Biochemist: The target is the regulatory protein RecX from a Dehalococcoidia bacterium: MNSDDGTKKALARAYRLLAIRNRSEAEMRQSLQRAGFDAGCIDEAVSRLRDQGLINDRNFAEEWTRGRMASRPRGRRLIERELRTKGVSAEDATAATSDVDDDEVARTLAIRRAQALRDVDRQTFIRRLSNYLLARGFSRETVVRAMGHALSMRDDS

The starting design is a 66-residue minibinder: MKVKSEVKLKFNKDGKVVEAEIKFEATDEDSGSTKTKIVYWREKNGGMPLEDFLIYFLALLRKFLQ

Predicted structure:
Amino acid sequence: MNSDDGTKKALARAYRLLAIRNRSEAEMRQSLQRAGFDAGCIDEAVSRLRDQGLINDRNFAEEWTRGRMASRPRGRRLIERELRTKGVSAEDATAATSDVDDDEVARTLAIRRAQALRDVDRQTFIRRLSNYLLARGFSRETVVRAMGHALSMRDDS
Amino acid sequence: MKVKSEVKLKFNKDGKVVEAEIKFEATDEDSGSTKTKIVYWREKNGGMPLEDFLIYFLALLRKFLQ
């Protein structure tokens, strides 16, 4: 099999994967490696996919971030870590999450979660809400501010 | 939302696709705003079987709609 035939077959496989969902460059390379394509064919296929706009890590990172915020919002740093695990560069991960306002996201989550905790005692409320926010990837400072808002609303009622 | 596409294809002697011009247009019927994308595609050697081109087209369409 000449290298041009291998590249065409790698592209056909890539198009099938991309018709299903967006993918990072690292994920695409791994998929093609597992399918048995050699490095030269993979390099050429990925180069063509980039030229075609079908592989773009900045766009992948933006779509990933938007999806997380729409379904299960979390802190900016956790989203960046997830993107880095997908092989996205630090630059693209930071750029894709730059518009995430952790204080606003954490505050909204805290208000919503606080309603589920309205019947527990104050000490349990503080413990469970703070642990929830920390698990969502917010910094200690962000959690403290969001907790303060939620406690103020609870204490005023 | 209304989506329209125009596709112009050139085939080689073996019946494989060697060139394509693909135009996508999406109109948000509520706002009237329009998004367009034109893709010029050319296969350097041997062409692409039509079925593979159609999958490539689907990948482009999915990307355009995101």

Where do they meet?

Structural biologist: On a mostly helical patch of RecX. The binder's helix lays I55, Y56, A59 and L60 against a largely hydrophobic surface around target Y15, L18 and L54. Further along, binder R62 hydrogen-bonds to the backbone of target L18, and binder K63 to target N59. Binder E43 forms a salt bridge with target R48, and the following loop makes backbone hydrogen bonds with target K8. All these structures, and all the outcomes, are computed predictions rather than measurements.

Biochemist: Call the best design so far the parent. What does Q66Y do?

Structural biologist: Q66, the binder's last residue, rests against target E63. The candidate ranks higher and becomes the parent. Y66 makes a backbone hydrogen bond with target R66. Binder R62 trades its bond to target L18 for a salt bridge with target E63, and binder K63 gains a hydrogen bond to the backbone of target G53. The benefit may come from this whole end settling differently.

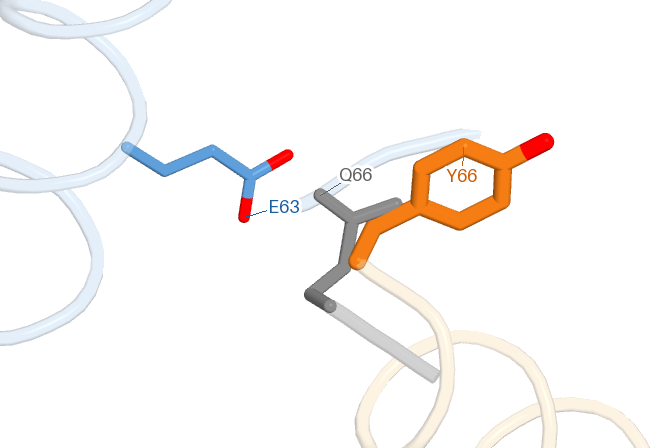
Q66Y is shown near target E63, with the old side chain gray, the new one orange and the target blue. Dashes in these pictures mark polar contacts in a single prediction; the text follows the consensus of the predictions, so the two can differ.

Biochemist: How about L58A with R62K?

Structural biologist: Binder L58 grazes target A19, while R62 lies against target R21 and pairs with E63. This candidate ranks far lower, with no reliable placement on the target. Lysine keeps the charge but lacks arginine's reach and broad hydrogen-bonding group. That may matter, though L58A could also contribute.

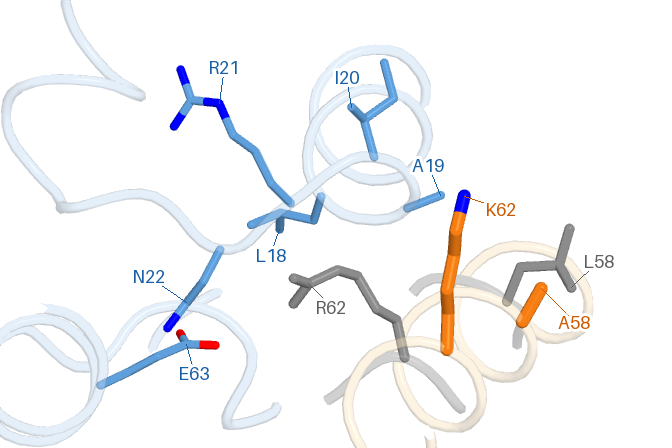
R62K and L58A appear with target L18 through N22 and E63.

Biochemist: And E43F with Y66R?

Structural biologist: E43 pairs with target R48, and Y66 has its backbone bond to target R66. The ranking falls a long way, and the binder's position becomes uncertain. Removing an acid and adding a base, each near a target arginine, may be unfavorable, but their effects aren't separated here.

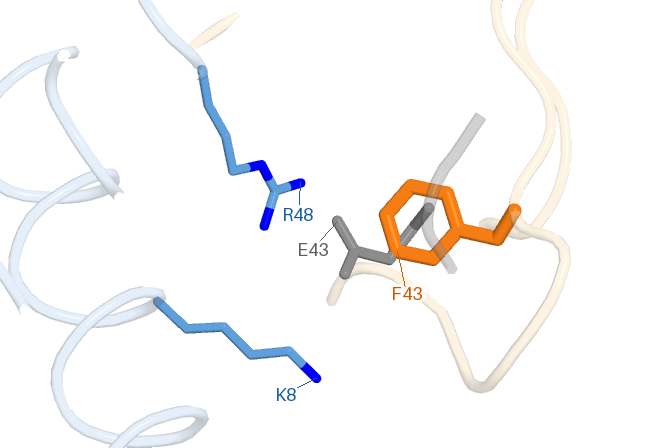
E43F is overlaid on the parent's pose beside target K8 and R48.

Biochemist: What happens with I55V, L58F, R62F and K63Y?

Structural biologist: On the target, I55 touches Y15 and R16, L58 brushes A19, R62 meets R21 and E63, and K63 hydrogen-bonds to G53 and N59. Together the mutations rank far lower, leaving no dependable contacts to inspect. Aromatic rings in place of flexible cations probably suit this polar edge poorly, although no single mutation can be blamed.

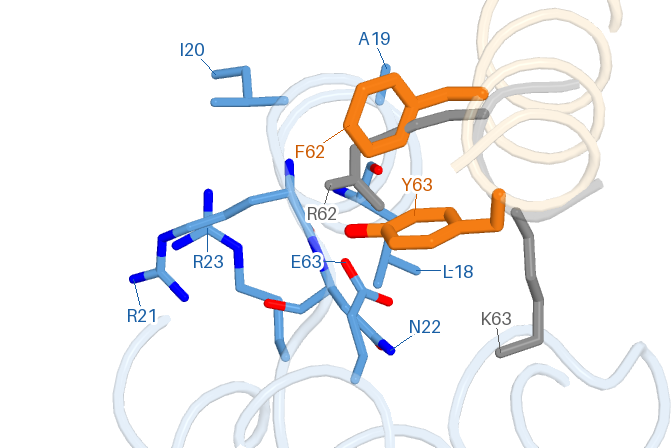
K63Y and R62F are superimposed on the parent's pose near target L18 through R23 and E63.

Biochemist: What about F24L?

Structural biologist: F24, on the binder's second strand, has no consistent contact with RecX. The candidate ranks about level with the parent and isn't kept. Leucine also stays off the interface. Binder K63 switches its hydrogen bond from target G53 to N22, and binder A59 loses touch with target L54, apparently at little net cost.

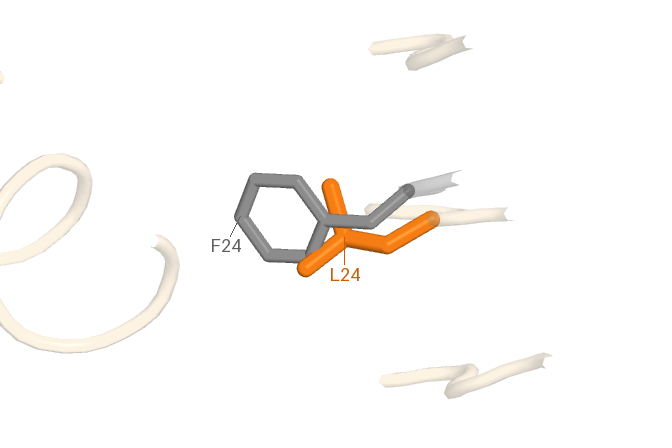
F24L is shown with no target residue near enough to draw.

Biochemist: Suppose the mutations are E43P, M48Q, Y56H and R62E.

Structural biologist: E43 and R62 form salt bridges to target R48 and E63, respectively. M48 skims target Y15, and Y56 sits against target Y15 and L54. This combination ranks far below the parent, and no convincing complex emerges. Proline could disturb the strand, histidine offers less hydrophobic surface, and glutamate would face another acid. Any of these might contribute.

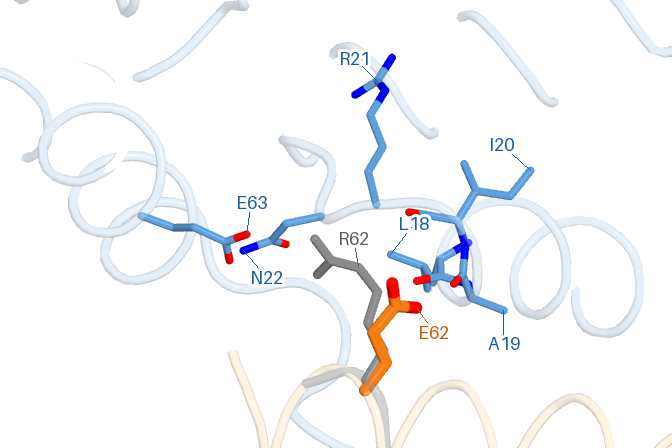
R62E is laid onto the parent's pose with target L18 through N22 and E63.

Biochemist: How does L60I fare?

Structural biologist: Binder L60 leans on target L54. The ranking hardly moves, so the parent stays. Isoleucine makes the same contact, suggesting that either branching pattern can cover this hydrophobic spot.

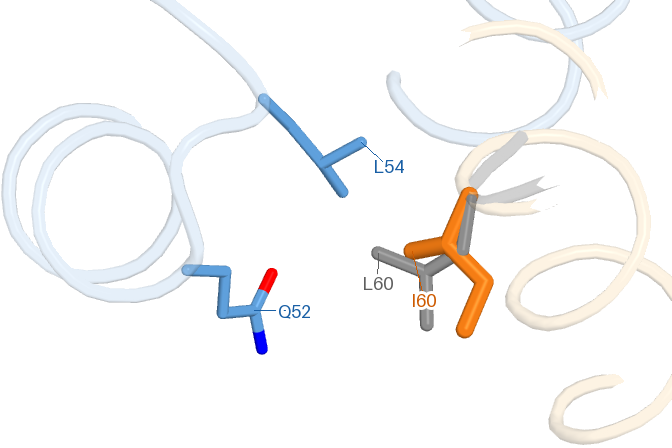
L60I is drawn beside target Q52 and L54.

Biochemist: And E43L alone?

Structural biologist: That replaces the third-strand acid paired with target R48. It ranks far lower, and the binder has no well-defined placement. With target K8 also nearby, these charged surroundings plausibly favor a carboxylate over a hydrocarbon. The earlier candidates carrying phenylalanine or proline here fit that reading.

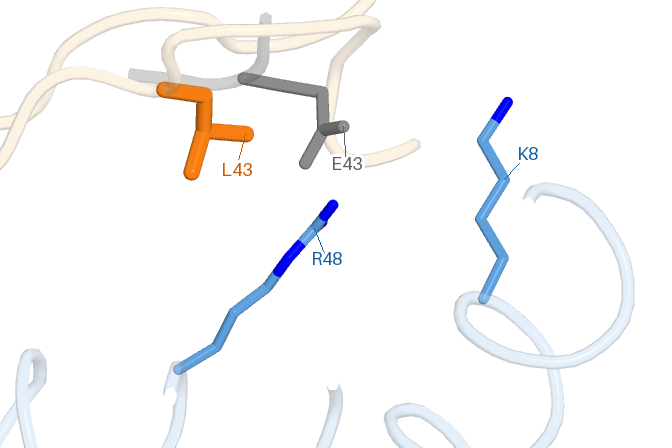
E43L appears with target K8 and R48.

Biochemist: What comes of W41T with R62V?

Structural biologist: W41 lightly touches target Q52, and R62 contacts target R21 and E63. The pair lands far lower, without a trustworthy bound structure. Valine cannot form a salt bridge and is less suited to helices, though removing the large tryptophan might also unsettle the binder.

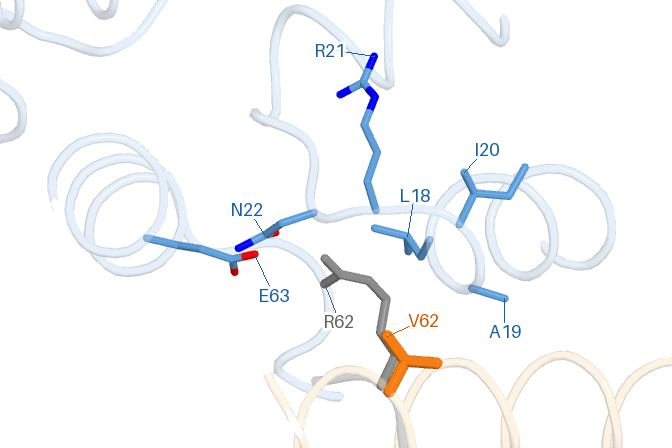
R62V is placed on the parent's pose near target L18 through N22 and E63.

Biochemist: What about A59H?

Structural biologist: Binder A59 nestles against target L18 and L54. This mutation alone sends the ranking far lower. The new contacts can't be assigned with confidence, but a space that suits a methyl group is probably too tight and hydrophobic for a polar ring.

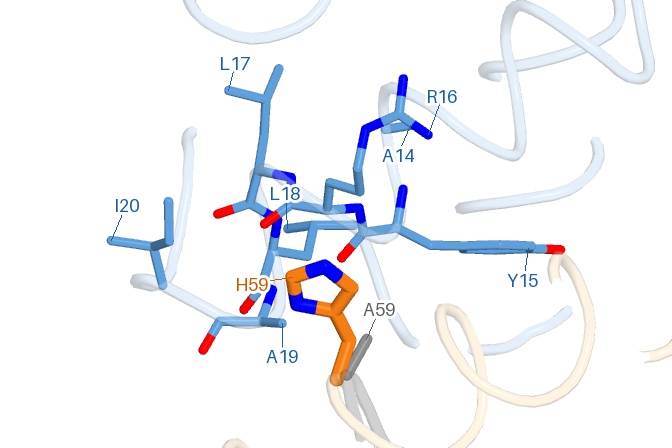
A59H is overlaid on the parent's pose alongside target A14 through I20.

Biochemist: And A59I with R62I?

Structural biologist: The alanine sits against target L18 and L54, and the arginine reaches target R21 and E63. The candidate ranks far lower, its docking unresolved. Isoleucine may crowd position 59 despite being hydrophobic, but the simultaneous loss of the arginine prevents a clean conclusion.

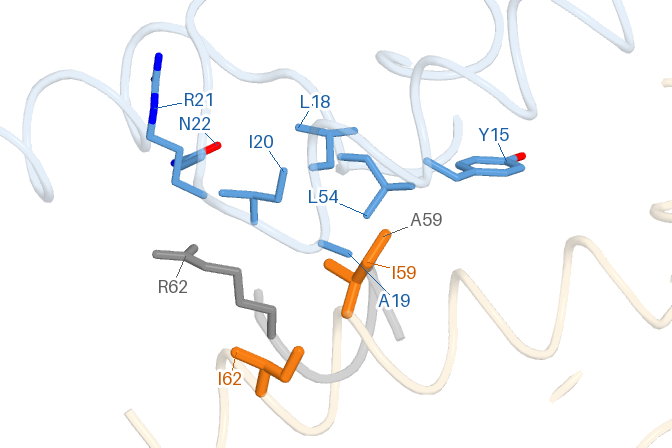
A59I and R62I are shown with target Y15, L18 through N22 and L54.

Biochemist: How do W41N, M48W, Y56W and R62S do together?

Structural biologist: W41 and M48 have glancing contacts with target Q52 and Y15, respectively. Y56 lies against target Y15 and L54, and R62 against target R21 and E63. They rank far below the parent, with no credible arrangement of the two proteins. Tryptophan might crowd target Y15, and serine cannot replace the salt bridge, but the causes are entangled.

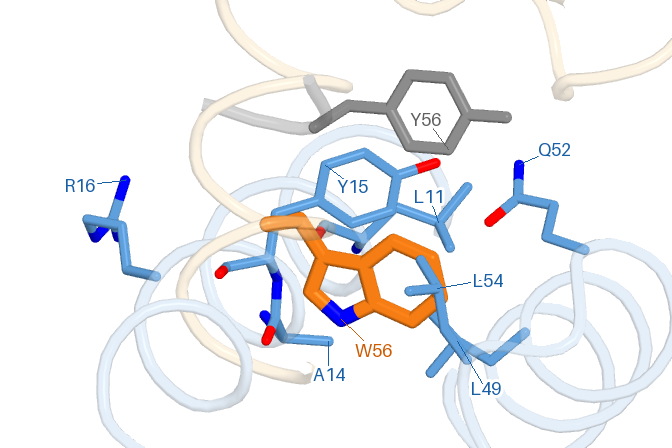
Y56W is superimposed on the parent's pose among target residues including Y15, Q52 and L54.

Biochemist: What do V18T and N45G change?

Structural biologist: Binder V18 has no regular target partner, while N45 makes a backbone hydrogen bond with target K8. The result is roughly a tie, and neither mutation is carried forward. Neither new residue holds a contact, and binder E43 loses its salt bridge to target R48. That bridge therefore seems dispensable here, so its loss alone may not explain E43L. Keeping a charged or polar side chain may matter more.

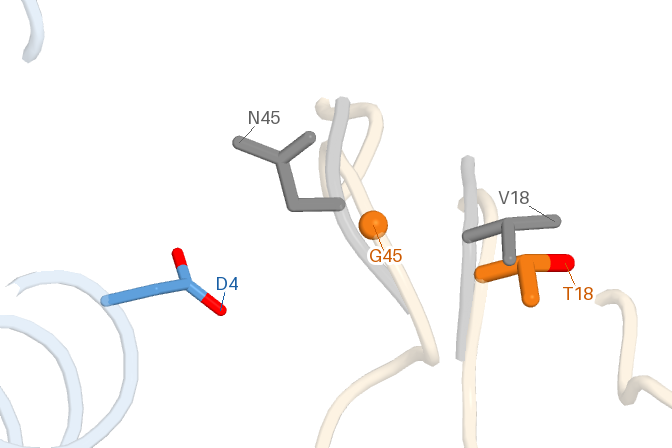
N45G and V18T are displayed with target D4.

Biochemist: And R62E by itself?

Structural biologist: R62 lies along target R21 and pairs with target E63. Reversing its charge ranks far lower and leaves the binding mode uncertain. Repulsion from E63 is a likely contributor. Since every candidate with another replacement here also falls, arginine's shape may count along with its charge.

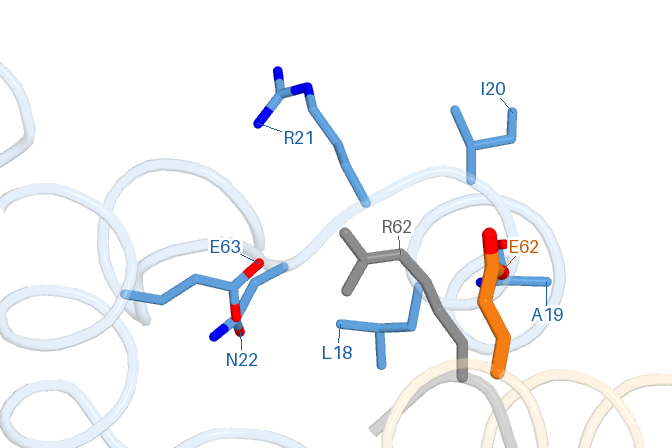
R62E is set on the parent's pose beside target L18 through N22 and E63.

Biochemist: What about W41Y with I55L?

Structural biologist: W41 grazes target Q52, and I55 contacts target Y15 and R16. This candidate ranks higher, so both mutations enter the parent. Y41 now brushes target R48, and L55 rests on target R16. Leucine generally suits a helix better than isoleucine, but the contacts don't explain the gain or show which mutation supplies it.

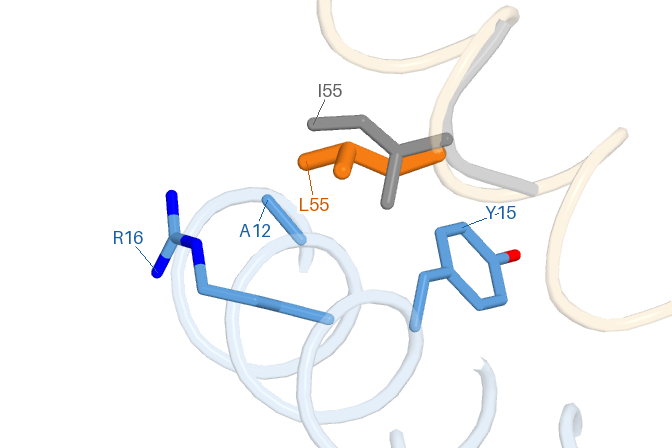
I55L is pictured with target A12, Y15 and R16.

Biochemist: How about D52R, L55Q, L60Y and R62T?

Structural biologist: Binder D52, L55 and L60 touch target A12, R16 and L54, respectively. In this parent, R62 contacts target A19 and R21, bonds to the backbone of I20 and pairs with E63. The ranking drops steeply, and no reliable interface remains. Changing charge, size and polarity along the helix probably disrupts its fit in several places.

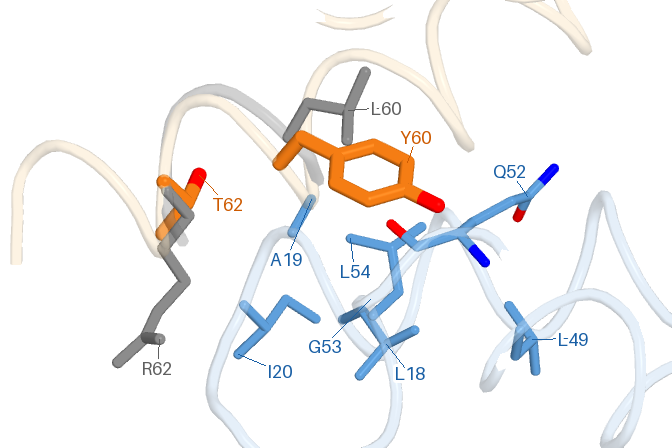
R62T and L60Y are laid onto the parent's pose near target residues including L18, I20, Q52 and L54.

Biochemist: And D30K, K37E, M48I and L54H?

Structural biologist: Of these binder residues, only M48 touches RecX with any consistency, and only lightly, at Y15. The candidate ranks higher and takes over as parent. I48 settles against target K8, while the other three stay off the interface. Binder E43 also meets K8, though it comes near the like-charged target D4. Binder R62 loses its hydrogen bond to target I20, and K63 loses its bonds to target G53 and N59. Closer packing around K8 may outweigh those losses, but the other mutations could help through the binder's own fold.

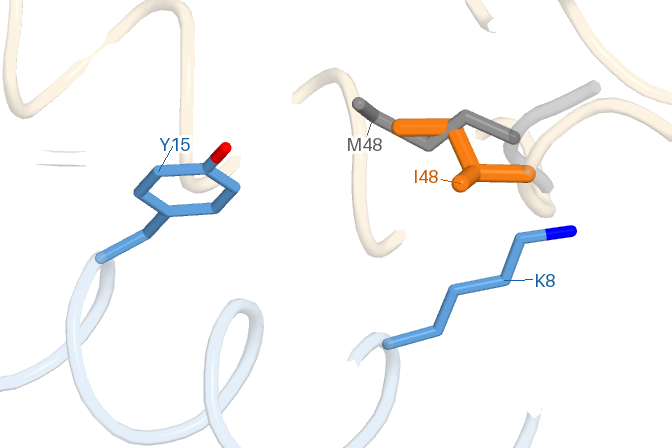
M48I appears beside target K8 and Y15.

Biochemist: What happens with Y41K and A59W?

Structural biologist: Y41 now skims target Q52, and A59 still fits against target L18 and L54. The pair ranks far lower, with no secure placement. Tryptophan probably overfills the alanine's space, consistent with the histidine and isoleucine candidates, although Y41K may share responsibility.

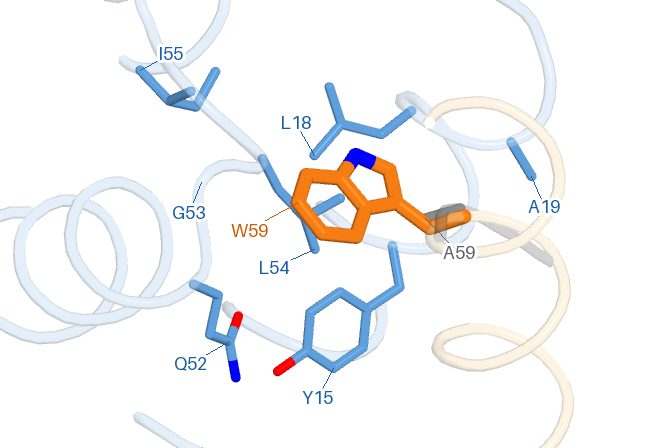
A59W is overlaid on the parent's pose among target residues including Y15, L18 and L54.

Biochemist: Which design comes out best overall?

Structural biologist: The one carrying D30K, K37E, W41Y, M48I, L54H, I55L and Q66Y. It ranks far higher than the start, and its interface is predicted with confidence.

Its sequence is: MKVKSEVKLKFNKDGKVVEAEIKFEATDEKSGSTKTEIVYYREKNGGIPLEDFHLYFLALLRKFLY

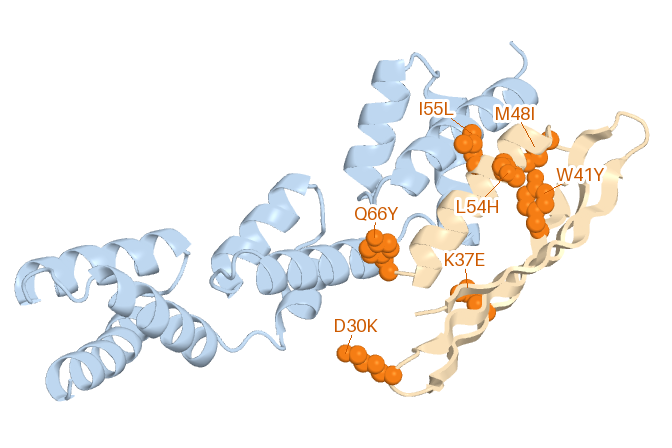
The final complex shows the target in pale blue and the binder in pale orange, with side chains that differ from the start as orange spheres.

Biochemist: So what does this target want from a binder?

Structural biologist: The predictions favor a helix presenting hydrophobic side chains, L55, Y56 and leucine or isoleucine at 60, to the surface around target Y15, R16 and L54, with a small alanine at 59 against target L18. At one end, they favor arginine at 62 facing target E63, and tyrosine over glutamine at 66. At the other, they favor glutamate at 43 near target R48 and K8, possibly helped by isoleucine at 48.

The clearest things to avoid, each supported by a single mutation, are a bulky residue at 59, an acid at 62 and a hydrophobic replacement at 43. The preferences at binder positions 48, 55 and 56 are less certain, because those change only alongside others.